# Fitting a minibinder to a Nitrospira aspartic protease

The target is a retroviral-like aspartic protease from an unclassified Nitrospira, possibly just one domain of it: MPSKYTKEPVFAFTASGQGLLRELVNEVVVSEAFDIKIRQTPPPEKTKTYRAIWDTGATNTCITPKVVADLNLFPSGKTTISGVTSKEEVFTYFISLGLPNKAGFPTIRVVEAKNIQGADVLIGMDVINMGDLAISNFNNQTVFSFRMPSIEKIDFAEQIKQIVSENSEKPISSRQERNRKKREKREKRKKS

The starting binder has 91 residues: MKKEVVVESKDGKMRITLIKNERGNILTVEFYRYAGDEEPQSSLTTQIGPDEDANMISIEIILAKARRDYGVNEKDLRKIEKALEKFIKER

Predicted structure:
């Protein structure tokens, strides 16, 4: 079933910054969780926009106490989070999470985290596992993109094997086009 | 087949490009640290579909960033929001 936020089969967004980025950041919409049988999108009066950091090292998506207070969220329970040297008991919440690509999660269980540097939402593997996340740093510019659902396996090693087994002596495209398109892939090898 | 609209803030810090074609609608926003810069400091590209409520999620995210991080004034943001809504509704 497609998401109630949209009826399109694949939902994607791409974000980039100036130069190489140390963090993958974009804005998201957060509200109290809602029932898709009752609403198609979160009520505007109960939503707020926050800066979110993507973190493949996090199992759970997290929100700060600021988000909890802003949205007047009620705890859904508690869980234990283990750090390197200590354990901590934290509250959990059900929220709605909206991404820039119109894909969203009407209900997702998130963990409260007191220390999210420079952001109020941390997007963990629970969200990342719902789609395909890609990061590239071509010509010293970080570009990242996320799409839902996952639609293909991405395997750079397999791509290299295929290039090696194919004819690799193809003509270089015009110098002019190559110079203008710094991020242009080596399409002559893959498209062939 | 392809239609394109460009909307810019007066302070030169935000430019939005909307492209409509047979395969769908694409929105790209570019944010500039200083007016007149050749390259944006950040950009976001996403899809815009027929669902107006879902589109407003993407638009709200963009306007919030413009307001919070680039200080685009509210009068300009309202004009831009109105222009985007009108273009999205057109066939």
């Amino acid at each position: 079933m497609p998401s109630k936020y949209t009826k399109e089969p694949v939902f994607a967004f791409t974000a980039s910054g100036q130069g190489l980025l140390r963090e993958l950041v974009n804005e998201v919409v957060v509200s109290e969780a809602f029932d898709i049988k009752i609403r198609q999108t979160p009520p505007p009066e109960k939503t707020k926009t926050y800066r979110a950091i993507w973190d493949t090292g996090a199992t759970n998506t997290c929100i700060t106490p600021k988000v909890v207070a802003d949205l007047n969220l009620f705890p859904s329970g508690k869980t234990t989070i283990s750090g390197v040297t200590s354990k901590e008991e934290v509250f959990t919440y059900f929220i709605s999470l909206g991404l820039p690509n119109k894909a969203g999660f009407p209900t997702i269980r998130v963990v409260e985290a007191k220390n999210i540097q420079g952001a109020d939402v941390l997007i963990g593997m629970d969200v990342i596992n719902m789609g395909d996340l890609a990061i590239s740093n071509f010509n010293n510019q970080t570009v990242f993109s996320f799409r839902m659902p996952s639609i293909e396996k991405i395997d750079f090693a397999e791509q290299i094997k295929q290039i090696v087994s194919e004819n690799s002596e193809k003509p270089i495209s015009s110098r002019q086009e190559r110079n203008r398109k710094k991020r242009e892939k080596r399409e002559k090898r893959k498209k062939s | 087949m392809k239609k394109e609209v460009v909307v810019e803030s007066k302070d030169g810090k935000m430019r939005i490009t909307l492209i409509k074609n047979e395969r769908g609608n694409i929105l790209t926003v570019e944010f500039y640290r200083y007016a007149g810069d050749e390259e944006p400091q950040s950009s976001l590209t996403t899809q815009i579909g027929p669902d107006e409520d879902a589109n407003m999620i993407s638009i709200e995210i963009i306007l919030a960033k413009a307001r919070r991080d680039y200080g685009v004034n509210e009068k300009d943001l309202r004009k831009i929001e109105k222009a985007l809504e009108k273009f999205i509704k057109e066939r």

The binder's fourth strand pairs with the target's strand around T14 and S16. Its first helix lies across target V28, V29 and P100, with target E27 and R51 at one end. All structures and effects on binding here are computed predictions, not measurements.

Substitutions always belong to the binder. Each variant is built on and compared with the reference, the best design so far.

## 1. Q41K + A54S + M56Y

Is this variant predicted to be a stronger binder?

Result: Yes, and it becomes the reference. M56 had no steady contact, whereas Y56 rests against target T41, P42 and P44 and hydrogen-bonds to the P42 backbone. Aromatic rings suit proline surfaces, so this may be the gain, though it is not isolated. K41 keeps the backbone pairing with target Q18, while S54 gives up alanine's packing against target Y5 and K102.

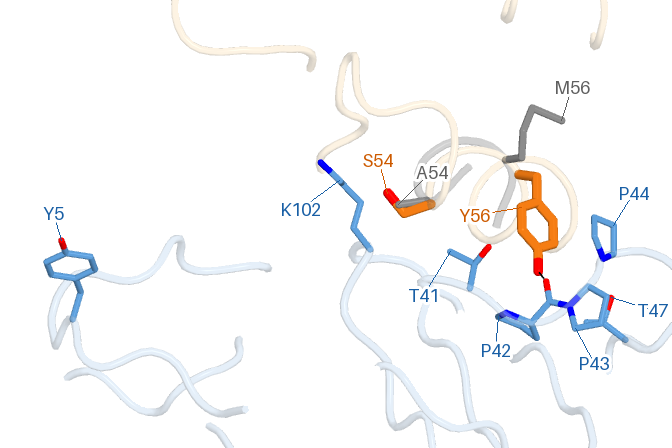
M56Y and A54S near target T41, P42, P44 and K102, with old side chains gray, new ones orange and target residues blue. These views use one predicted model apiece and draw its polar contacts as dashes; some don't hold up in repeat predictions, and the text doesn't count them.

## 2. S43T + Q47V + S58W

Does predicted binding go up, go down or stay flat?

Result: Down, so the reference stays. Q47 hydrogen-bonded to the backbone of target V10 and A12, which valine's side chain cannot do. T43 keeps only its backbone pairing with target S16, and W58 loses serine's bond to the backbone of target P100. Lost polar anchors are a plausible cause.

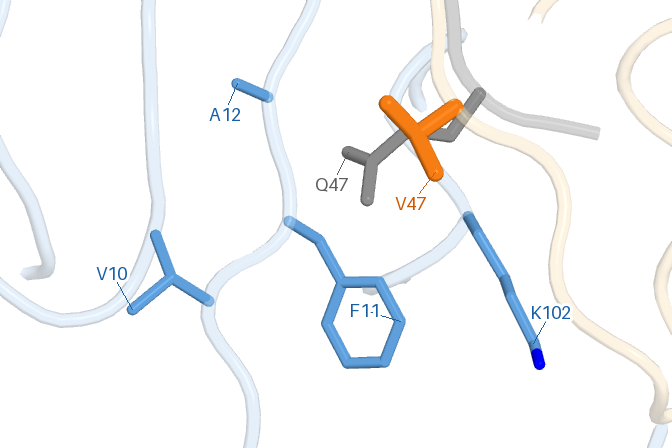
Q47V beside target V10, F11, A12 and K102.

## 3. S42I + Q47L + E60D

Would you expect these substitutions to loosen the binder's hold?

Result: Yes, the predicted hold loosens greatly, and the variant is dropped. No reliable pose emerges, so new contacts cannot be read. Binder S42 and E60 only grazed the target, which makes the loss of Q47's hydrogen-bonding amide the leading suspect.

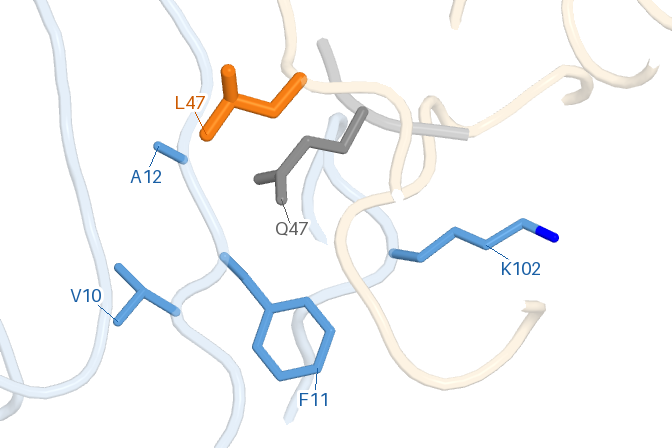
Q47L with target V10, F11, A12 and K102.

## 4. T46K + S54W + Y56W

What is the impact on computed binding strength?

Result: It falls sharply, and the reference stands. K46 still bonds to the backbone of target P100 but loses threonine's bond to target A12. W54 reaches target P42 and G104, while W56 lacks tyrosine's bond to the P42 backbone. The added bulk apparently fails to repay those losses.

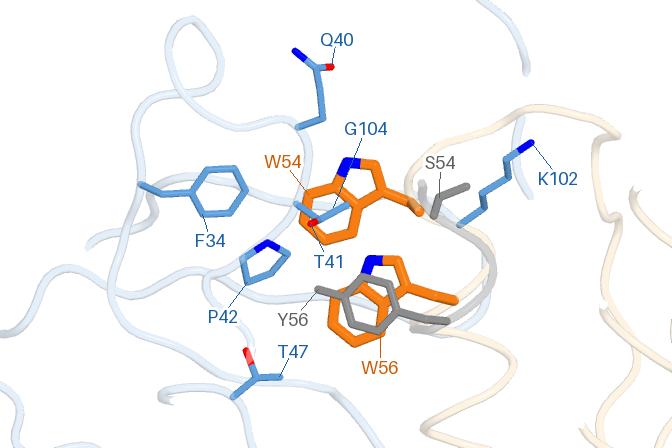
Y56W and S54W near target T41, P42, T47 and G104.

## 5. E30K + E60L + D69S

Should these go into an affinity-maturation round?

Result: Yes; they are predicted to boost binding, and this is the new reference. E60 only brushed target T49, whereas L60 packs against target V29, a good hydrophobic match. S69 removes a negative charge near target E27, and binder A64 and R68 gain packing on target E27 and R51, respectively. Either change could help. Position 30 makes no steady contact before or after.

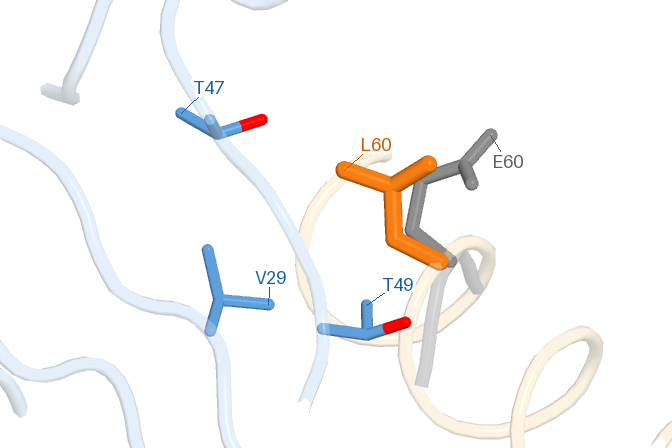
E60L beside target V29, T47 and T49.

## 6. T45N + Y56W + I61K

Is modelled binding preserved, improved or reduced?

Result: Greatly reduced, with no dependable pose, so none is kept. I61 sat against target E27, V28, V29, L99 and P100, a mostly nonpolar patch where burying lysine would probably be costly. Binder position 45, which paired with target T14, and position 56 also change, so the cause remains uncertain.

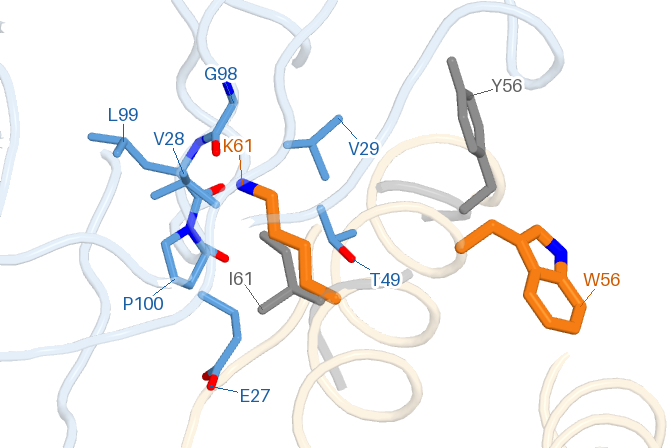
I61K and Y56W laid onto the reference's pose, with target V28, V29, L99 and P100.

## 7. G49Y + Y56Q + K65Y

Do these make a stronger binder in the prediction?

Result: No, it is predicted to bind about as well, and the reference stays. Glycine hardly touched the target, whereas Y49 packs against target F11, N101 and K102 and bonds to the K102 backbone. Q56 gives up tyrosine's packing and hydrogen bond. Y65, like lysine, leans on target E27. Gains and losses may cancel.

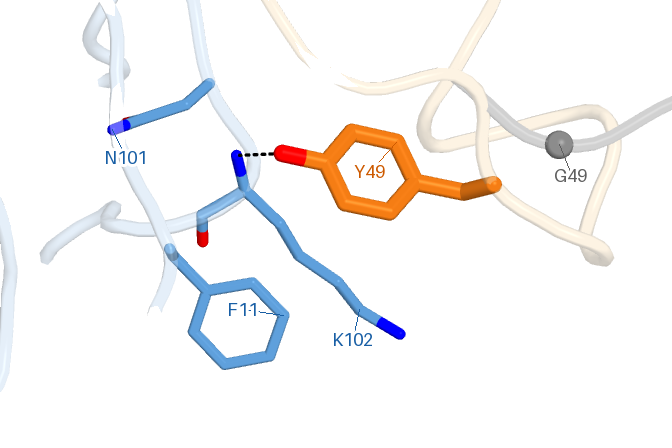
G49Y beside target F11, N101 and K102.

## 8. S43A + L44A + T45R

Up, down or flat: where does computed binding go?

Result: Far down, and the variant is set aside. Backbone pairing with target S16 and T14 survives, but A43 has no hydroxyl to offer S16, and A44 is too short for leucine's packing against target F13 and P100. Strand pairing alone seems insufficient.

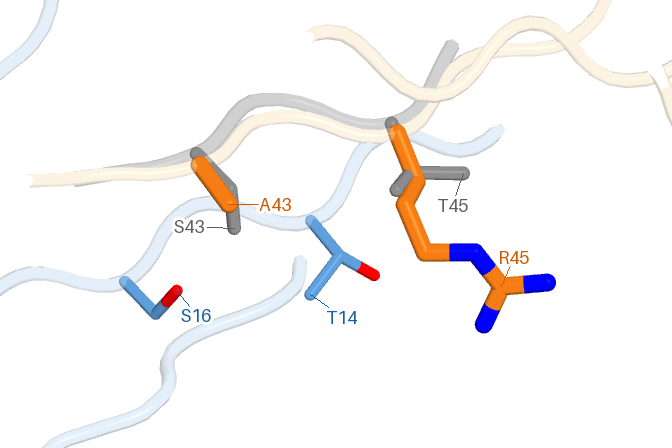
S43A and T45R opposite target T14 and S16.

## 9. L44R + Q47L

Would you expect this pair to weaken the binder's grip?

Result: Yes, the predicted grip is much weaker, so neither is kept. Charged R44 loses leucine's packing on target F13 and only skims target P100. L47 makes a backbone bond to target N101 but loses glutamine's bonds to target V10 and A12. Each side chain appears to have the opposite character to what its site needs.

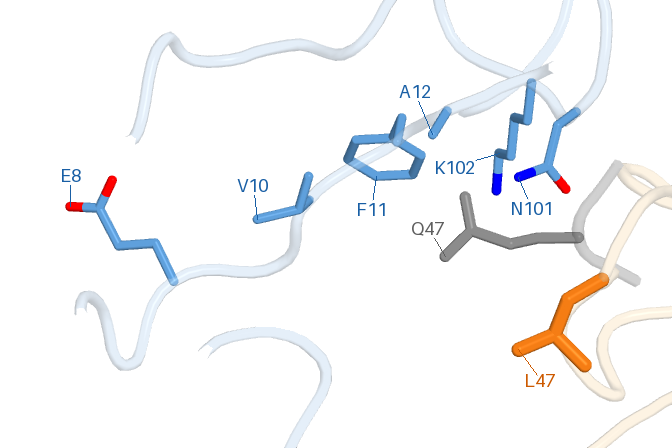
Q47L among target V10, F11, A12, N101 and K102.

## 10. I48S + N55A + A64N

How does predicted binding strength respond?

Result: It decreases, and the reference holds. Positions 48 and 55 lose faint contacts with target K102. N64 gains a hydrogen bond to target T49 but loses alanine's packing on target E27. Binder Q47 also slips off target V10 and F11, so a small shift across the interface may outweigh the new bond.

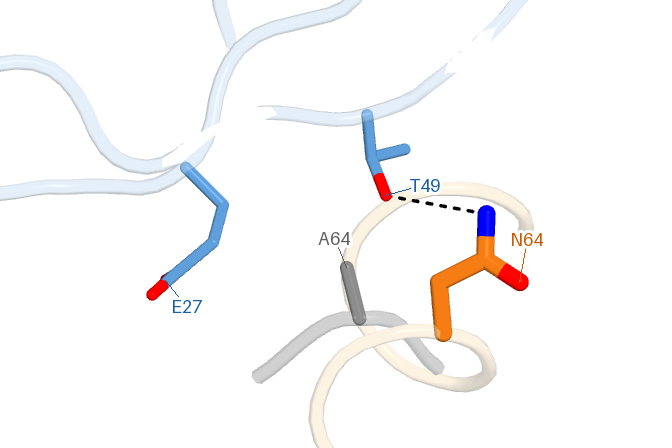
A64N beside target E27 and T49.

## 11. S43V + D53L + I61V

Do these merit a place in affinity maturation?

Result: No; they are predicted to undermine binding badly and are discarded. V43 loses the side-chain bond to target S16. L53 adds packing on target Q40, T41 and P42, where aspartate had little contact. The shorter V61 no longer reaches target V29 or L99, possibly leaving the nonpolar patch underfilled.

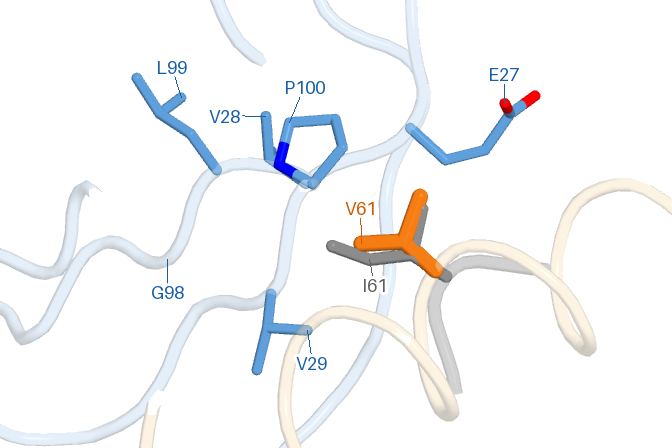
I61V with target E27, V28, V29, L99 and P100.

## 12. L44A + R68K

Is predicted binding preserved, improved or reduced by this pair?

Result: Much reduced, leaving the reference unchanged. A44 again loses target F13 and P100. K68 trades arginine's packing on target R51 for a bond to the backbone of target T49. Given the earlier variants at position 44, losing leucine is the likelier cause.

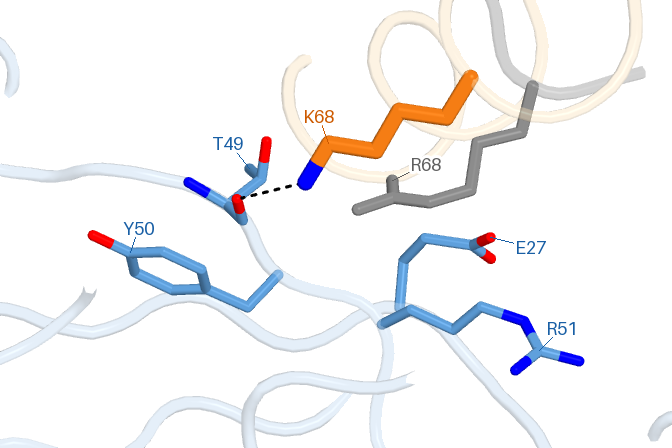
R68K near target E27, T49, Y50 and R51.

## 13. D53L + I61L

Is this variant computed to bind more strongly?

Result: No, it is predicted to be far weaker and is dropped. With no trustworthy pose, contacts cannot explain why. Leucine matches isoleucine in size but branches differently, so shape may matter at position 61. However, D53L also accompanied I61V and could contribute to both losses.

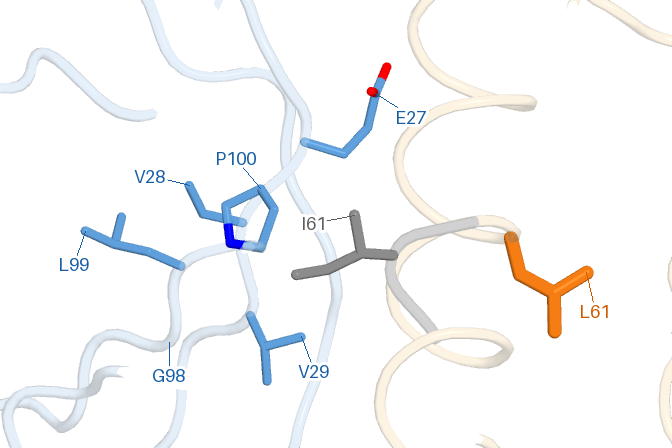
I61L laid onto the reference's pose, with target V28, V29, L99 and P100.

## 14. Q47F + I57A + A64H

Does modelled binding rise, fall or stay level?

Result: It falls steeply, and the reference remains. F47 keeps the packing on target F11 but lacks glutamine's bonds to target V10 and A12. A57 loses isoleucine's packing on target V29 and P42, and H64 retains target T49 but not E27. Both the strand and the helix seem to suffer.

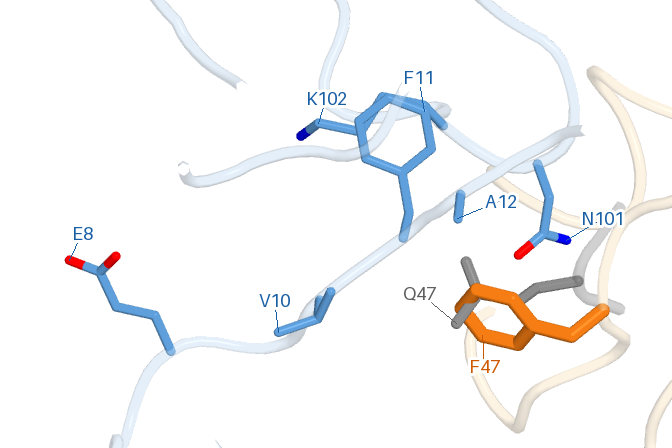
Q47F among target V10, F11, A12, N101 and K102.

## 15. E8P + K65E

Would you expect these to loosen the hold on the target?

Result: No, they tighten the predicted hold, and both are kept. Position 8 has no steady contact before or after. K65 packed against target E27, and E65 now puts a like charge there, so these contacts do not explain the gain. Elsewhere, binder I57 gains packing on target G98 and binder R68 bonds to the backbone of target T49, perhaps reflecting a better-seated helix.

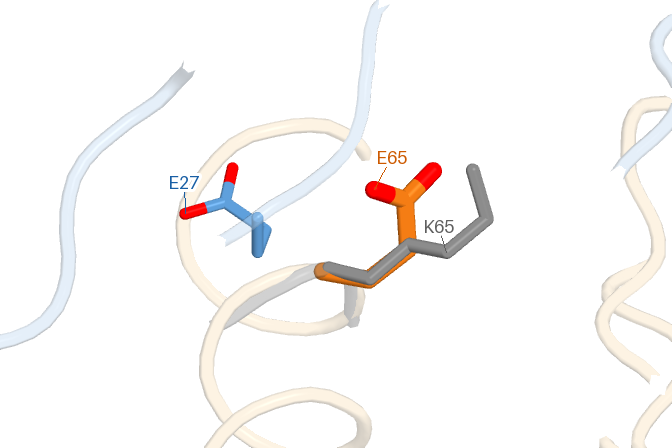
K65E beside target E27.

## What the target favors

The best design is variant 15, which combines E8P + E30K + Q41K + A54S + M56Y + E60L + K65E + D69S. It has a confidently modelled interface and is predicted to bind far better than the start.

Its sequence is: MKKEVVVPSKDGKMRITLIKNERGNILTVKFYRYAGDEEPKSSLTTQIGPDEDSNYISILIILAEARRSYGVNEKDLRKIEKALEKFIKER

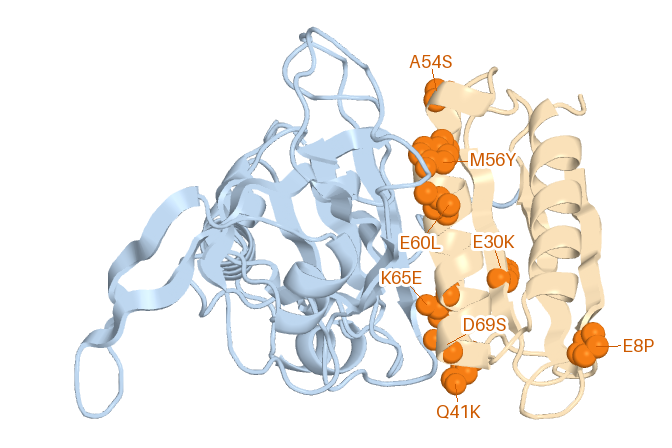
The final complex, with the target pale blue, the binder pale orange and side chains that differ from the start as orange spheres.

The predictions favor a strand that pairs through binder positions 41, 43 and 45 with target Q18, S16 and T14. It is best supported by leucine at 44 against target F13 and P100, and glutamine at 47 bonding to the backbone of target V10 and A12. Binder T46 and S58 add small polar anchors to the P100 backbone.

On the helix, they favor hydrophobic I57, L60 and I61 around target V29, a small residue at 64, and R68, which in the final design forms a salt bridge with target E27. Tyrosine at 56 suits target T41 and P44, though it may be dispensable given new contacts elsewhere.

The predictions argue against short or charged side chains at 44, nonpolar ones at 47, tryptophan at 56, and replacing S43 or I61. Because substitutions always came in groups, these are recurring patterns rather than isolated effects.